The target is a DUF6265 domain-containing protein from Sphingomonadales.

Target sequence: MKFAAALPLALLFPLPLAAQEAPALPDWLAGCWEASDGERWVEECWTVPRAGIMLGSGRSGDGERLLGWETMRIALDEPNGDGPNVRMAFLAAPMGATPTLFAWSPGDSEGVTFINTANEYPQRIRYWREGRELMAEISLVDGSNPMRWTYRRMDD

Starting nanobody, numbered sequentially along its chain: QGQLVESGGGLVQPGGSLRLSCADAGDPSLNYVYAWYRQAPGKERELVARIFYDVPLKYADFVKGRFTISRDNAKSTLYLQMNSLKPEDTAMYYCARTDIIGKSVSPIDYWGQGTRVTVSA

A model of the two together, with the target as the first chain:
Amino acid sequence: MKFAAALPLALLFPLPLAAQEAPALPDWLAGCWEASDGERWVEECWTVPRAGIMLGSGRSGDGERLLGWETMRIALDEPNGDGPNVRMAFLAAPMGATPTLFAWSPGDSEGVTFINTANEYPQRIRYWREGRELMAEISLVDGSNPMRWTYRRMDD
Amino acid sequence: QGQLVESGGGLVQPGGSLRLSCADAGDPSLNYVYAWYRQAPGKERELVARIFYDVPLKYADFVKGRFTISRDNAKSTLYLQMNSLKPEDTAMYYCARTDIIGKSVSPIDYWGQGTRVTVSA
């Protein structure tokens, strides 16, 4: 029988690409956060993770004028149409609209990234921490056209 | 009330050009997403083009390079340059504005009154 020499080297393969990090709800996002510039302000609040979900809310204004609001959630094992459930999803529903789903994308070692390339803008939502600050950024999928918020915890 | 004012519509022959303008009077913010929409009689309103600040985000497939969205941030004026116009471009054209709210774009907050474009021989 042939092929006696092929067996010993197959075990040296690098880890498969499927051995990606498992998503975890970003508990460091929990709390209420504010960014402001003059009279312009943006707030968002998140519940601590529980039962596979974090609930969020956001609003923005200019002095006493409300510019807008949204409800959000980050959830594990989220349904997405007729396909397989998304491992972790960010859902945003501005002004009570039908939620838009952004799927968690692995490989963000310093924060959490969510992607929806079918959405016009944003296509990418990223959160991470820098010291006491919470950073939020939206952009196109390649990182172009970024808009960034530097939040401080509201009790600071 | 919203203060989006469109202009530049009119009657044009096939193959002709028009430039639509939209002034955002009374709102100095530059953090909006702007768009042009159109609605032909008996049809649903459809997106033509969308822009964030002065960078185009999307054109509808039917544009096929014929239209260009742009914005003069200093004048708070949105434009739609329409070239090689066809009879099927006949519609009411609307300027629209929406806010960016944290991580998402809100529903469209403001619509203009529209400007009519008619393309006929």

Every structure and binding outcome described here comes from computation, and none from measurement.

The first design makes two edits in the binder's CDR3, K103->E and S104->K. The starting nanobody cannot be placed reliably on the target, so neither old residue has known partners. The pair is predicted to weaken binding. The new placement is also uncertain, leaving no contacts to explain the result, and the start remains the current lead.

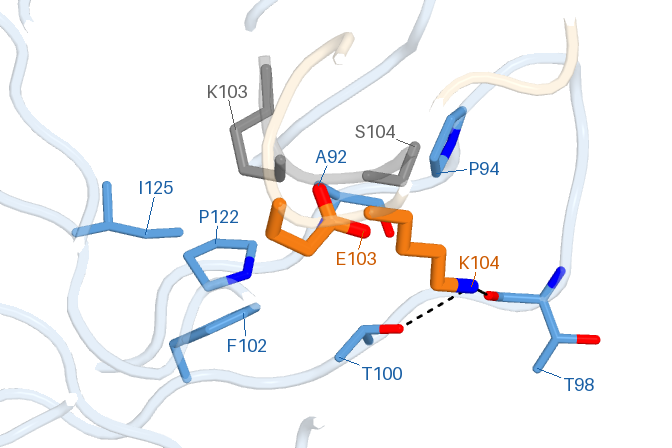
K103->E and S104->K near target P94, F102 and I125, with the old binder laid onto the new pose, old side chains in gray, new ones in orange and target residues in blue. Throughout, dashed lines are the polar contacts of just the one model drawn; some don't hold up in repeat predictions, and the text doesn't count them.

Y53->N in CDR2 comes with D99->L and K103->R in CDR3, again at positions without assignable contacts. This design is expected to be a far stronger binder and becomes the current lead. In a now well-defined complex, N53 hydrogen-bonds to target N145 and L99 rests on target L67. R103 forms a salt bridge with target E44, a backbone hydrogen bond to E70 and hydrogen bonds to Y127 and Y151, while lying against F90, I125, Y127 and W149. A long, positive side chain plausibly suits this largely aromatic pocket and its acid, but no edit can be credited alone.

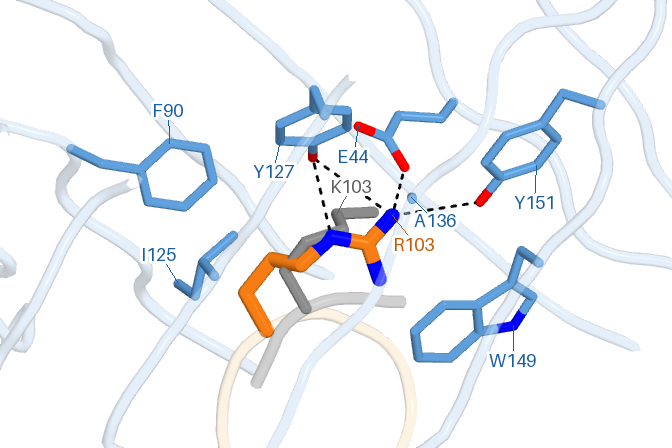
K103->R among target E44, F90, Y127, W149 and Y151.

The next design combines R50->K, F52->L and L99->F. In CDR2, R50 pairs with target E120 and F52 lies against target Y121 and N145, while L99 meets target L67. Together the edits are predicted to diminish binding and are dropped. Each replacement keeps those partners, and F99 adds target G68, but binder N53 loses its hydrogen bond to target N145, suggesting a less exact CDR2 fit.

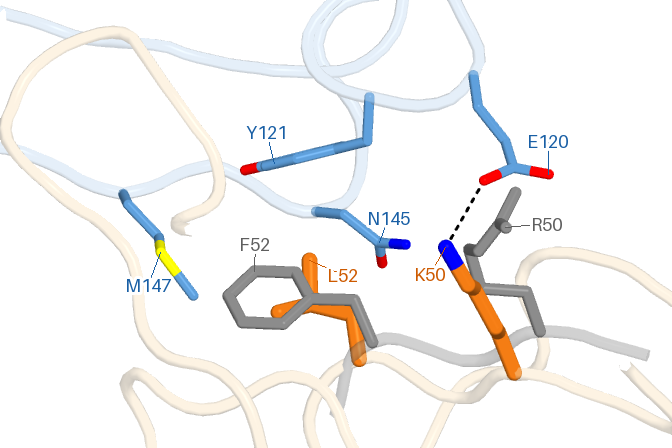
F52->L and R50->K with target E120, Y121 and N145.

I100->V and S106->R alter CDR3, where I100 sits against target Y121 and M147, and S106 grazes target P94 and M95. A much weaker binder is expected, so the current lead stands. The complex no longer has a dependable arrangement. Shortening a hydrophobic contact or crowding a target loop with arginine could each be responsible.

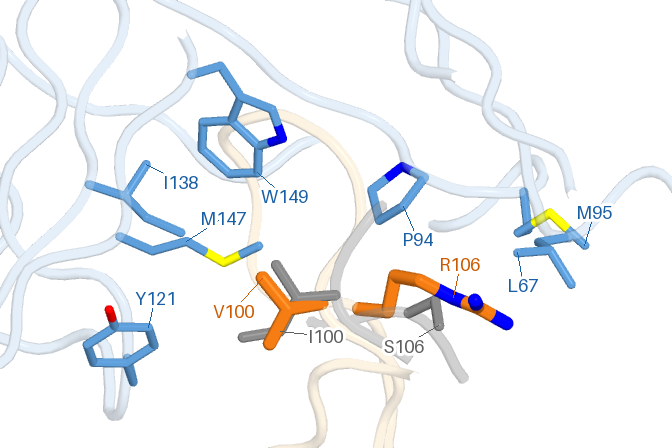
I100->V and S106->R near target P94, M95, Y121 and M147.

N31->H replaces a CDR1 residue that leans on target M147. The edit is predicted to weaken binding and is not kept. Histidine touches the same methionine, so the contacts do not explain the preference for asparagine.

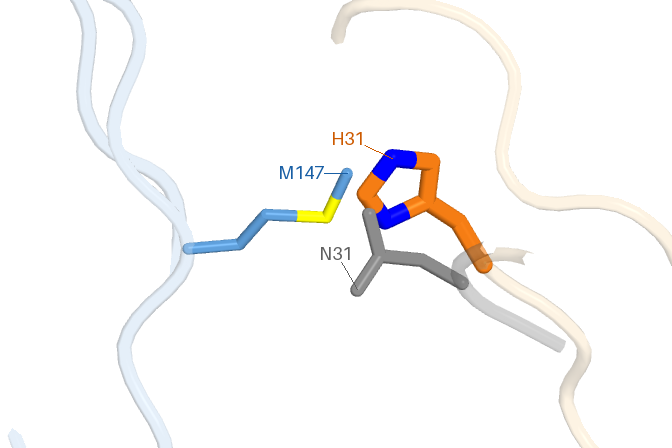
N31->H beside target M147.

L30->Y enlarges a CDR1 side chain resting on target R40, while S104->A removes a CDR3 hydroxyl from a residue touching target P94. This combination is predicted to diminish binding, and neither edit carries forward. Y30 reaches target L67 as well as R40, and A104 gains a backbone hydrogen bond to target E70. However, the bond between binder N53 and target N145 disappears, which may offset those gains.

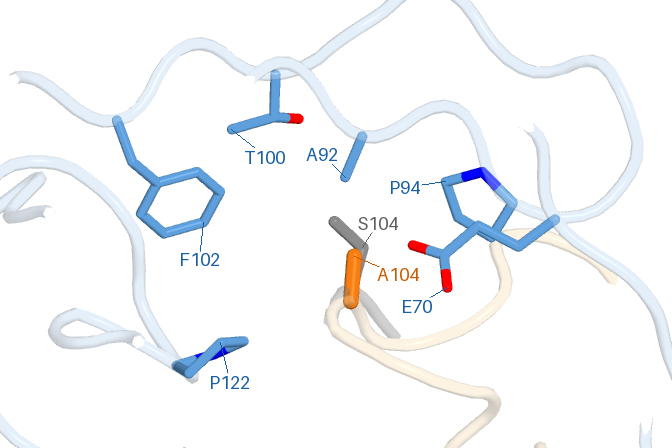
S104->A with target E70, A92, P94 and F102.

I101->V and R103->K shorten two CDR3 side chains. I101 touches target G68, W69 and M95, and R103 fills the pocket around target E44. The pair is predicted to boost binding and gives the new current lead. V101 lets go of target M95. K103 keeps the salt bridge and the bonds to target E70 and Y151, loses the hydrogen bond to Y127 and gains contact with I138. Lysine may fit the pocket more comfortably, although its effect cannot be separated from valine's.

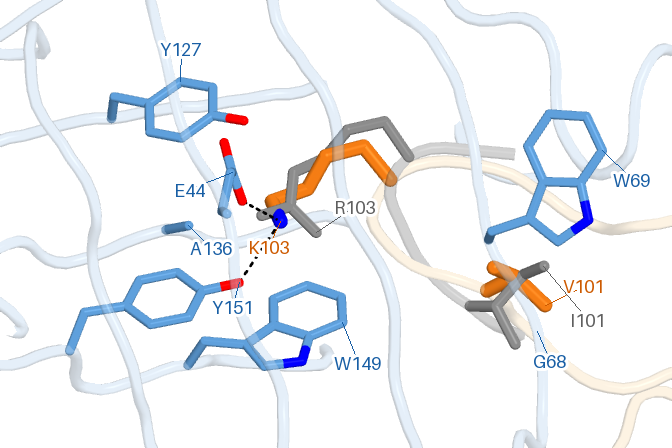
R103->K and I101->V with target E44, G68, W69, Y127 and Y151.

R50->G removes the CDR2 side chain that lies along target E120 and forms a salt bridge with it. The design is expected to be a weaker binder, so arginine stays. Glycine only brushes E120, binder K58 loses its own salt bridge to that residue, and binder N53 loses its bond to target N145. New contacts elsewhere, including a salt bridge from binder D27 to target R65, apparently cannot replace the charge pairing at this target loop.

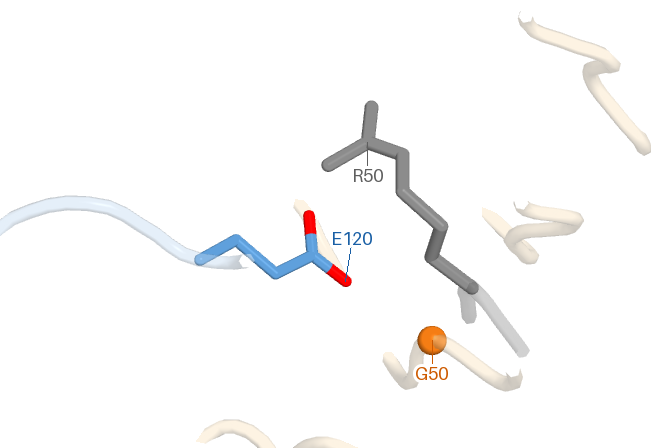
R50->G beside target E120.

In CDR3, T98->S changes a residue with no consistent target partner, and V101->T changes one touching target G68 and W69. These edits are predicted to strengthen binding, and both enter the current lead. S98 still has no steady partner, T101 retains only target G68, and binder L30 picks up target L67. A small polar residue may suit position 101, but the contacts offer no clear explanation.

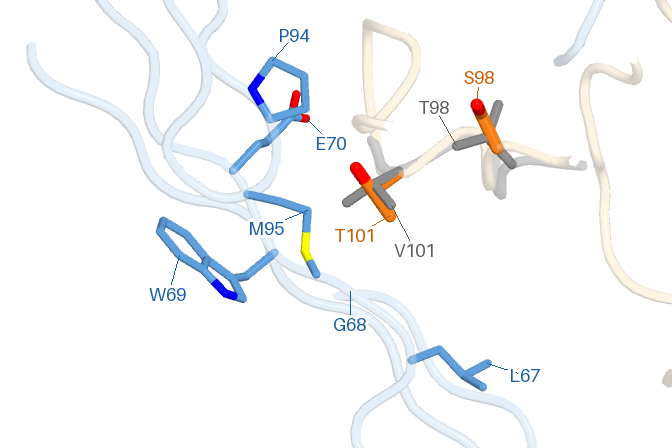
V101->T and T98->S near target L67, G68, W69 and M95.

S104->T adds a methyl group to the CDR3 residue next to target P94. On its own, it is predicted to boost binding, and the current lead takes it on. T104 makes both a backbone and a side-chain hydrogen bond to target E70 and settles against F102, although binder K103 loses touch with target I125. The branched side chain probably holds its hydroxyl toward the acid while offering a nonpolar face to the ring, a combination neither serine nor alanine supplies.

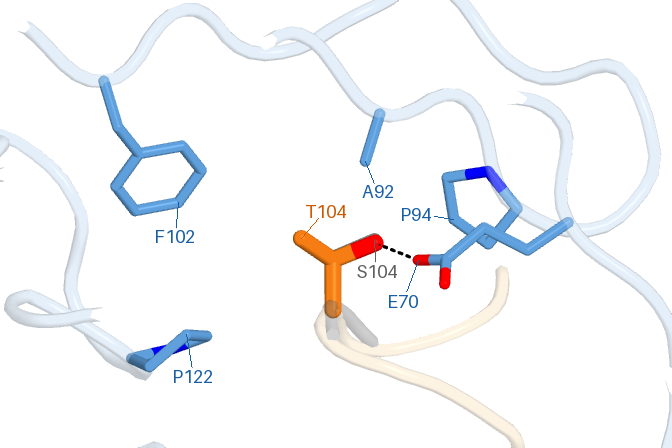
S104->T among target E70, A92, P94 and F102.

S29->E and K103->V come next. S29 in CDR1 hydrogen-bonds to target R40, and K103 reaches target E44 and Y151 in the pocket. The result is expected to be a weaker binder and is set aside. E29 makes only glancing contact with R40 despite their opposite charges. V103 keeps the backbone bond to target E70 and touches F90, I125 and I138, but seems too short and nonpolar to replace lysine's salt bridge and side-chain hydrogen bond.

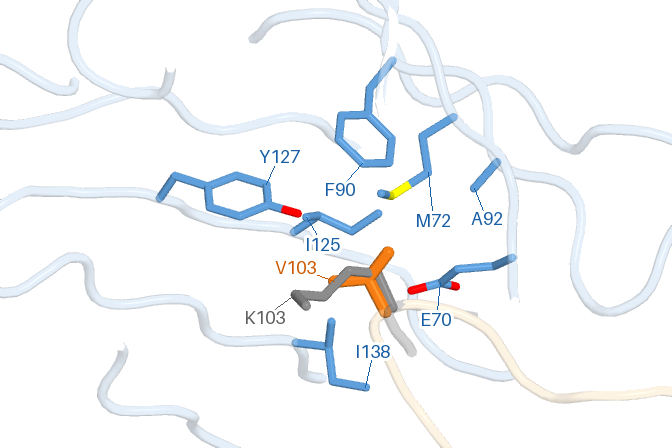
K103->V with target E70, F90, I125 and I138.

I100->L, G102->R and P107->S all fall in CDR3. I100 meets target Y121 and M147, G102 skims target E70, I138 and W149, and P107 rests on target M95 and A97. The set is predicted to weaken binding sharply and is discarded. L100 adds target I138 and R102 forms a salt bridge with target E70, but binder K103 and T104 lose all their hydrogen bonds to E70. S107 retains just a faint touch on target M95. Arginine's bulk may displace the loop, and losing proline may loosen it further.

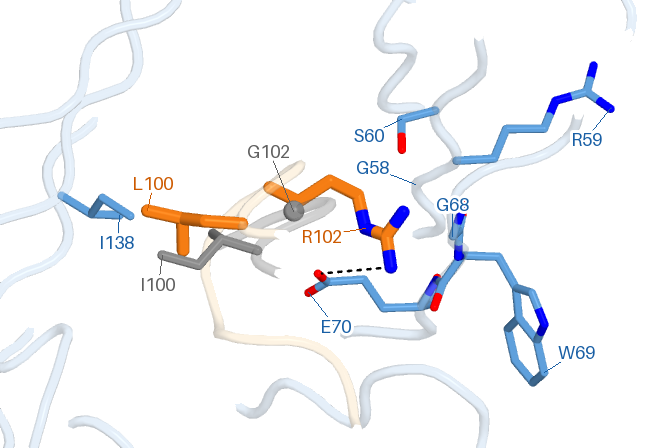
G102->R and I100->L near target S60, G68, E70 and I138.

L99->E and K103->E put acids in place of the leucine on target L67 and the lysine paired with target E44. This design is expected to be a far weaker binder, leaving the current lead unchanged. E99 still touches L67, but E103 sits close to the negative charges of target E44 and E70. Binder T104 also loses its backbone bond to E70 and its contact with target F102. Repulsion in the pocket is a likely contributor.

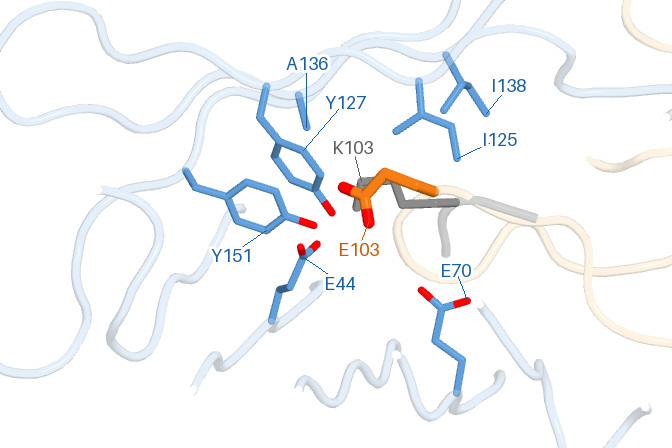
K103->E among target E44, E70, Y127 and I138.

L30->V and T101->M change residues that, in the current lead, lie against target R40 and L67 respectively. The two are predicted to diminish binding and are not adopted. V30 scarcely reaches R40, while M101 spreads across target G58, R59, S60, G68 and W69. Either the reduced CDR1 contact or the extra bulk in CDR3 may outweigh that broader coverage.

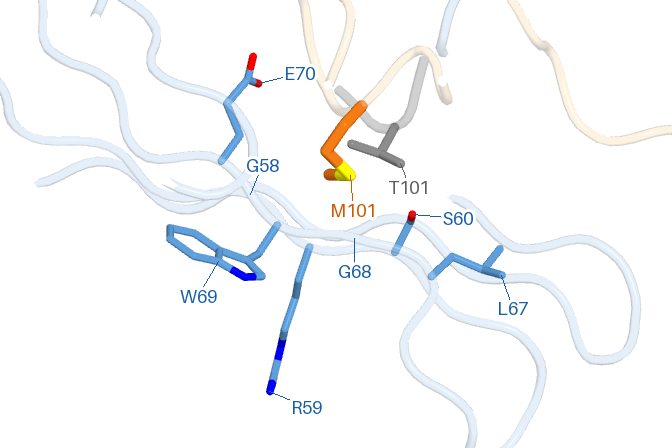
T101->M with target G58, R59, S60, L67, G68 and W69.

T104->S and V105->S trim neighboring CDR3 residues, the first engaging target E70 and F102, the second target Y121. They are predicted to weaken binding greatly, so both are left behind. S104 returns to target P94 without the bonds to E70, and S105 trades nonpolar contact for a hydrogen bond to the backbone of target Y121. Binder F52 and N53 also lose their hydrogen bonds to target N145, suggesting that the disturbance reaches CDR2.

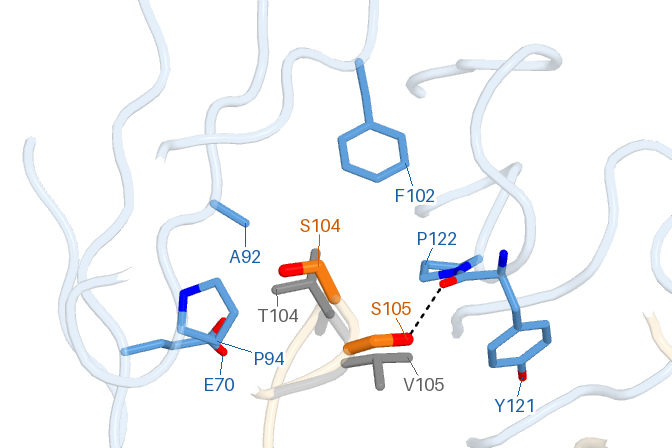
T104->S and V105->S near target E70, P94, F102 and Y121.

V55->H and T104->W introduce rings where CDR2's V55 touches target N145 and T104 engages target E70 and F102. A much weaker binder is expected, and the current lead is retained. H55 moves to target L140. W104 keeps a hydrogen bond to target E70 and covers a wide patch including F90, P122 and I125, but binder K103 loses its contact with F90 and its bonds to target E70 and Y151. Tryptophan probably crowds the neighboring lysine.

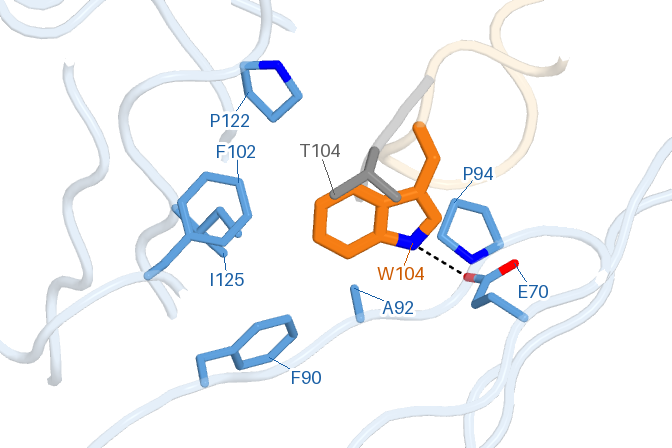
T104->W among target E70, F90, F102, P122 and I125.

The best design overall is the one produced by S104->T. It differs from the start by Y53->N, T98->S, D99->L, I101->T and S104->T, has a confidently modelled interface, and is expected to be a far stronger binder.

Final sequence: QGQLVESGGGLVQPGGSLRLSCADAGDPSLNYVYAWYRQAPGKERELVARIFNDVPLKYADFVKGRFTISRDNAKSTLYLQMNSLKPEDTAMYYCARSLITGKTVSPIDYWGQGTRVTVSA

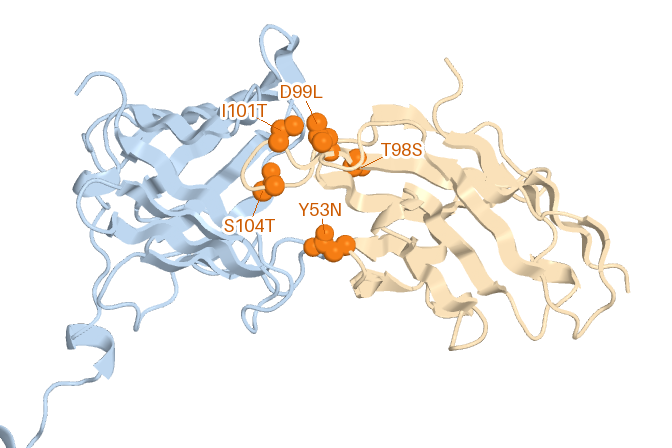
The whole final complex, with the target in pale blue, the binder in pale orange and side chains that differ from the start as orange spheres.

The predictions favor an interface centered on CDR3. Binder position 103 wants a long, positive side chain, here lysine, that reaches target E44 among aromatic residues. Position 104 favors threonine, which links target E70 and F102 without crowding its neighbor. Around them, the binder's nonpolar L99, I100, V105 and P107 cover target L67, Y121, M147, M95 and A97, while positions 101 and 102 stay small, though the evidence for these comes from combined edits.

In CDR2, the predictions favor R50 opposite target E120, with aromatic F52 and polar N53 holding target N145. In CDR1, asparagine is preferred to histidine at 31, and D27, S29 and L30 surround target R40. The changes to avoid are an acid or a short side chain at 103, bulk at 102 or 104, removal of the side chain at 50, and probably trimming at 100 or 105. Added contacts are not favored when they cost the hydrogen bonds to target E70 or N145.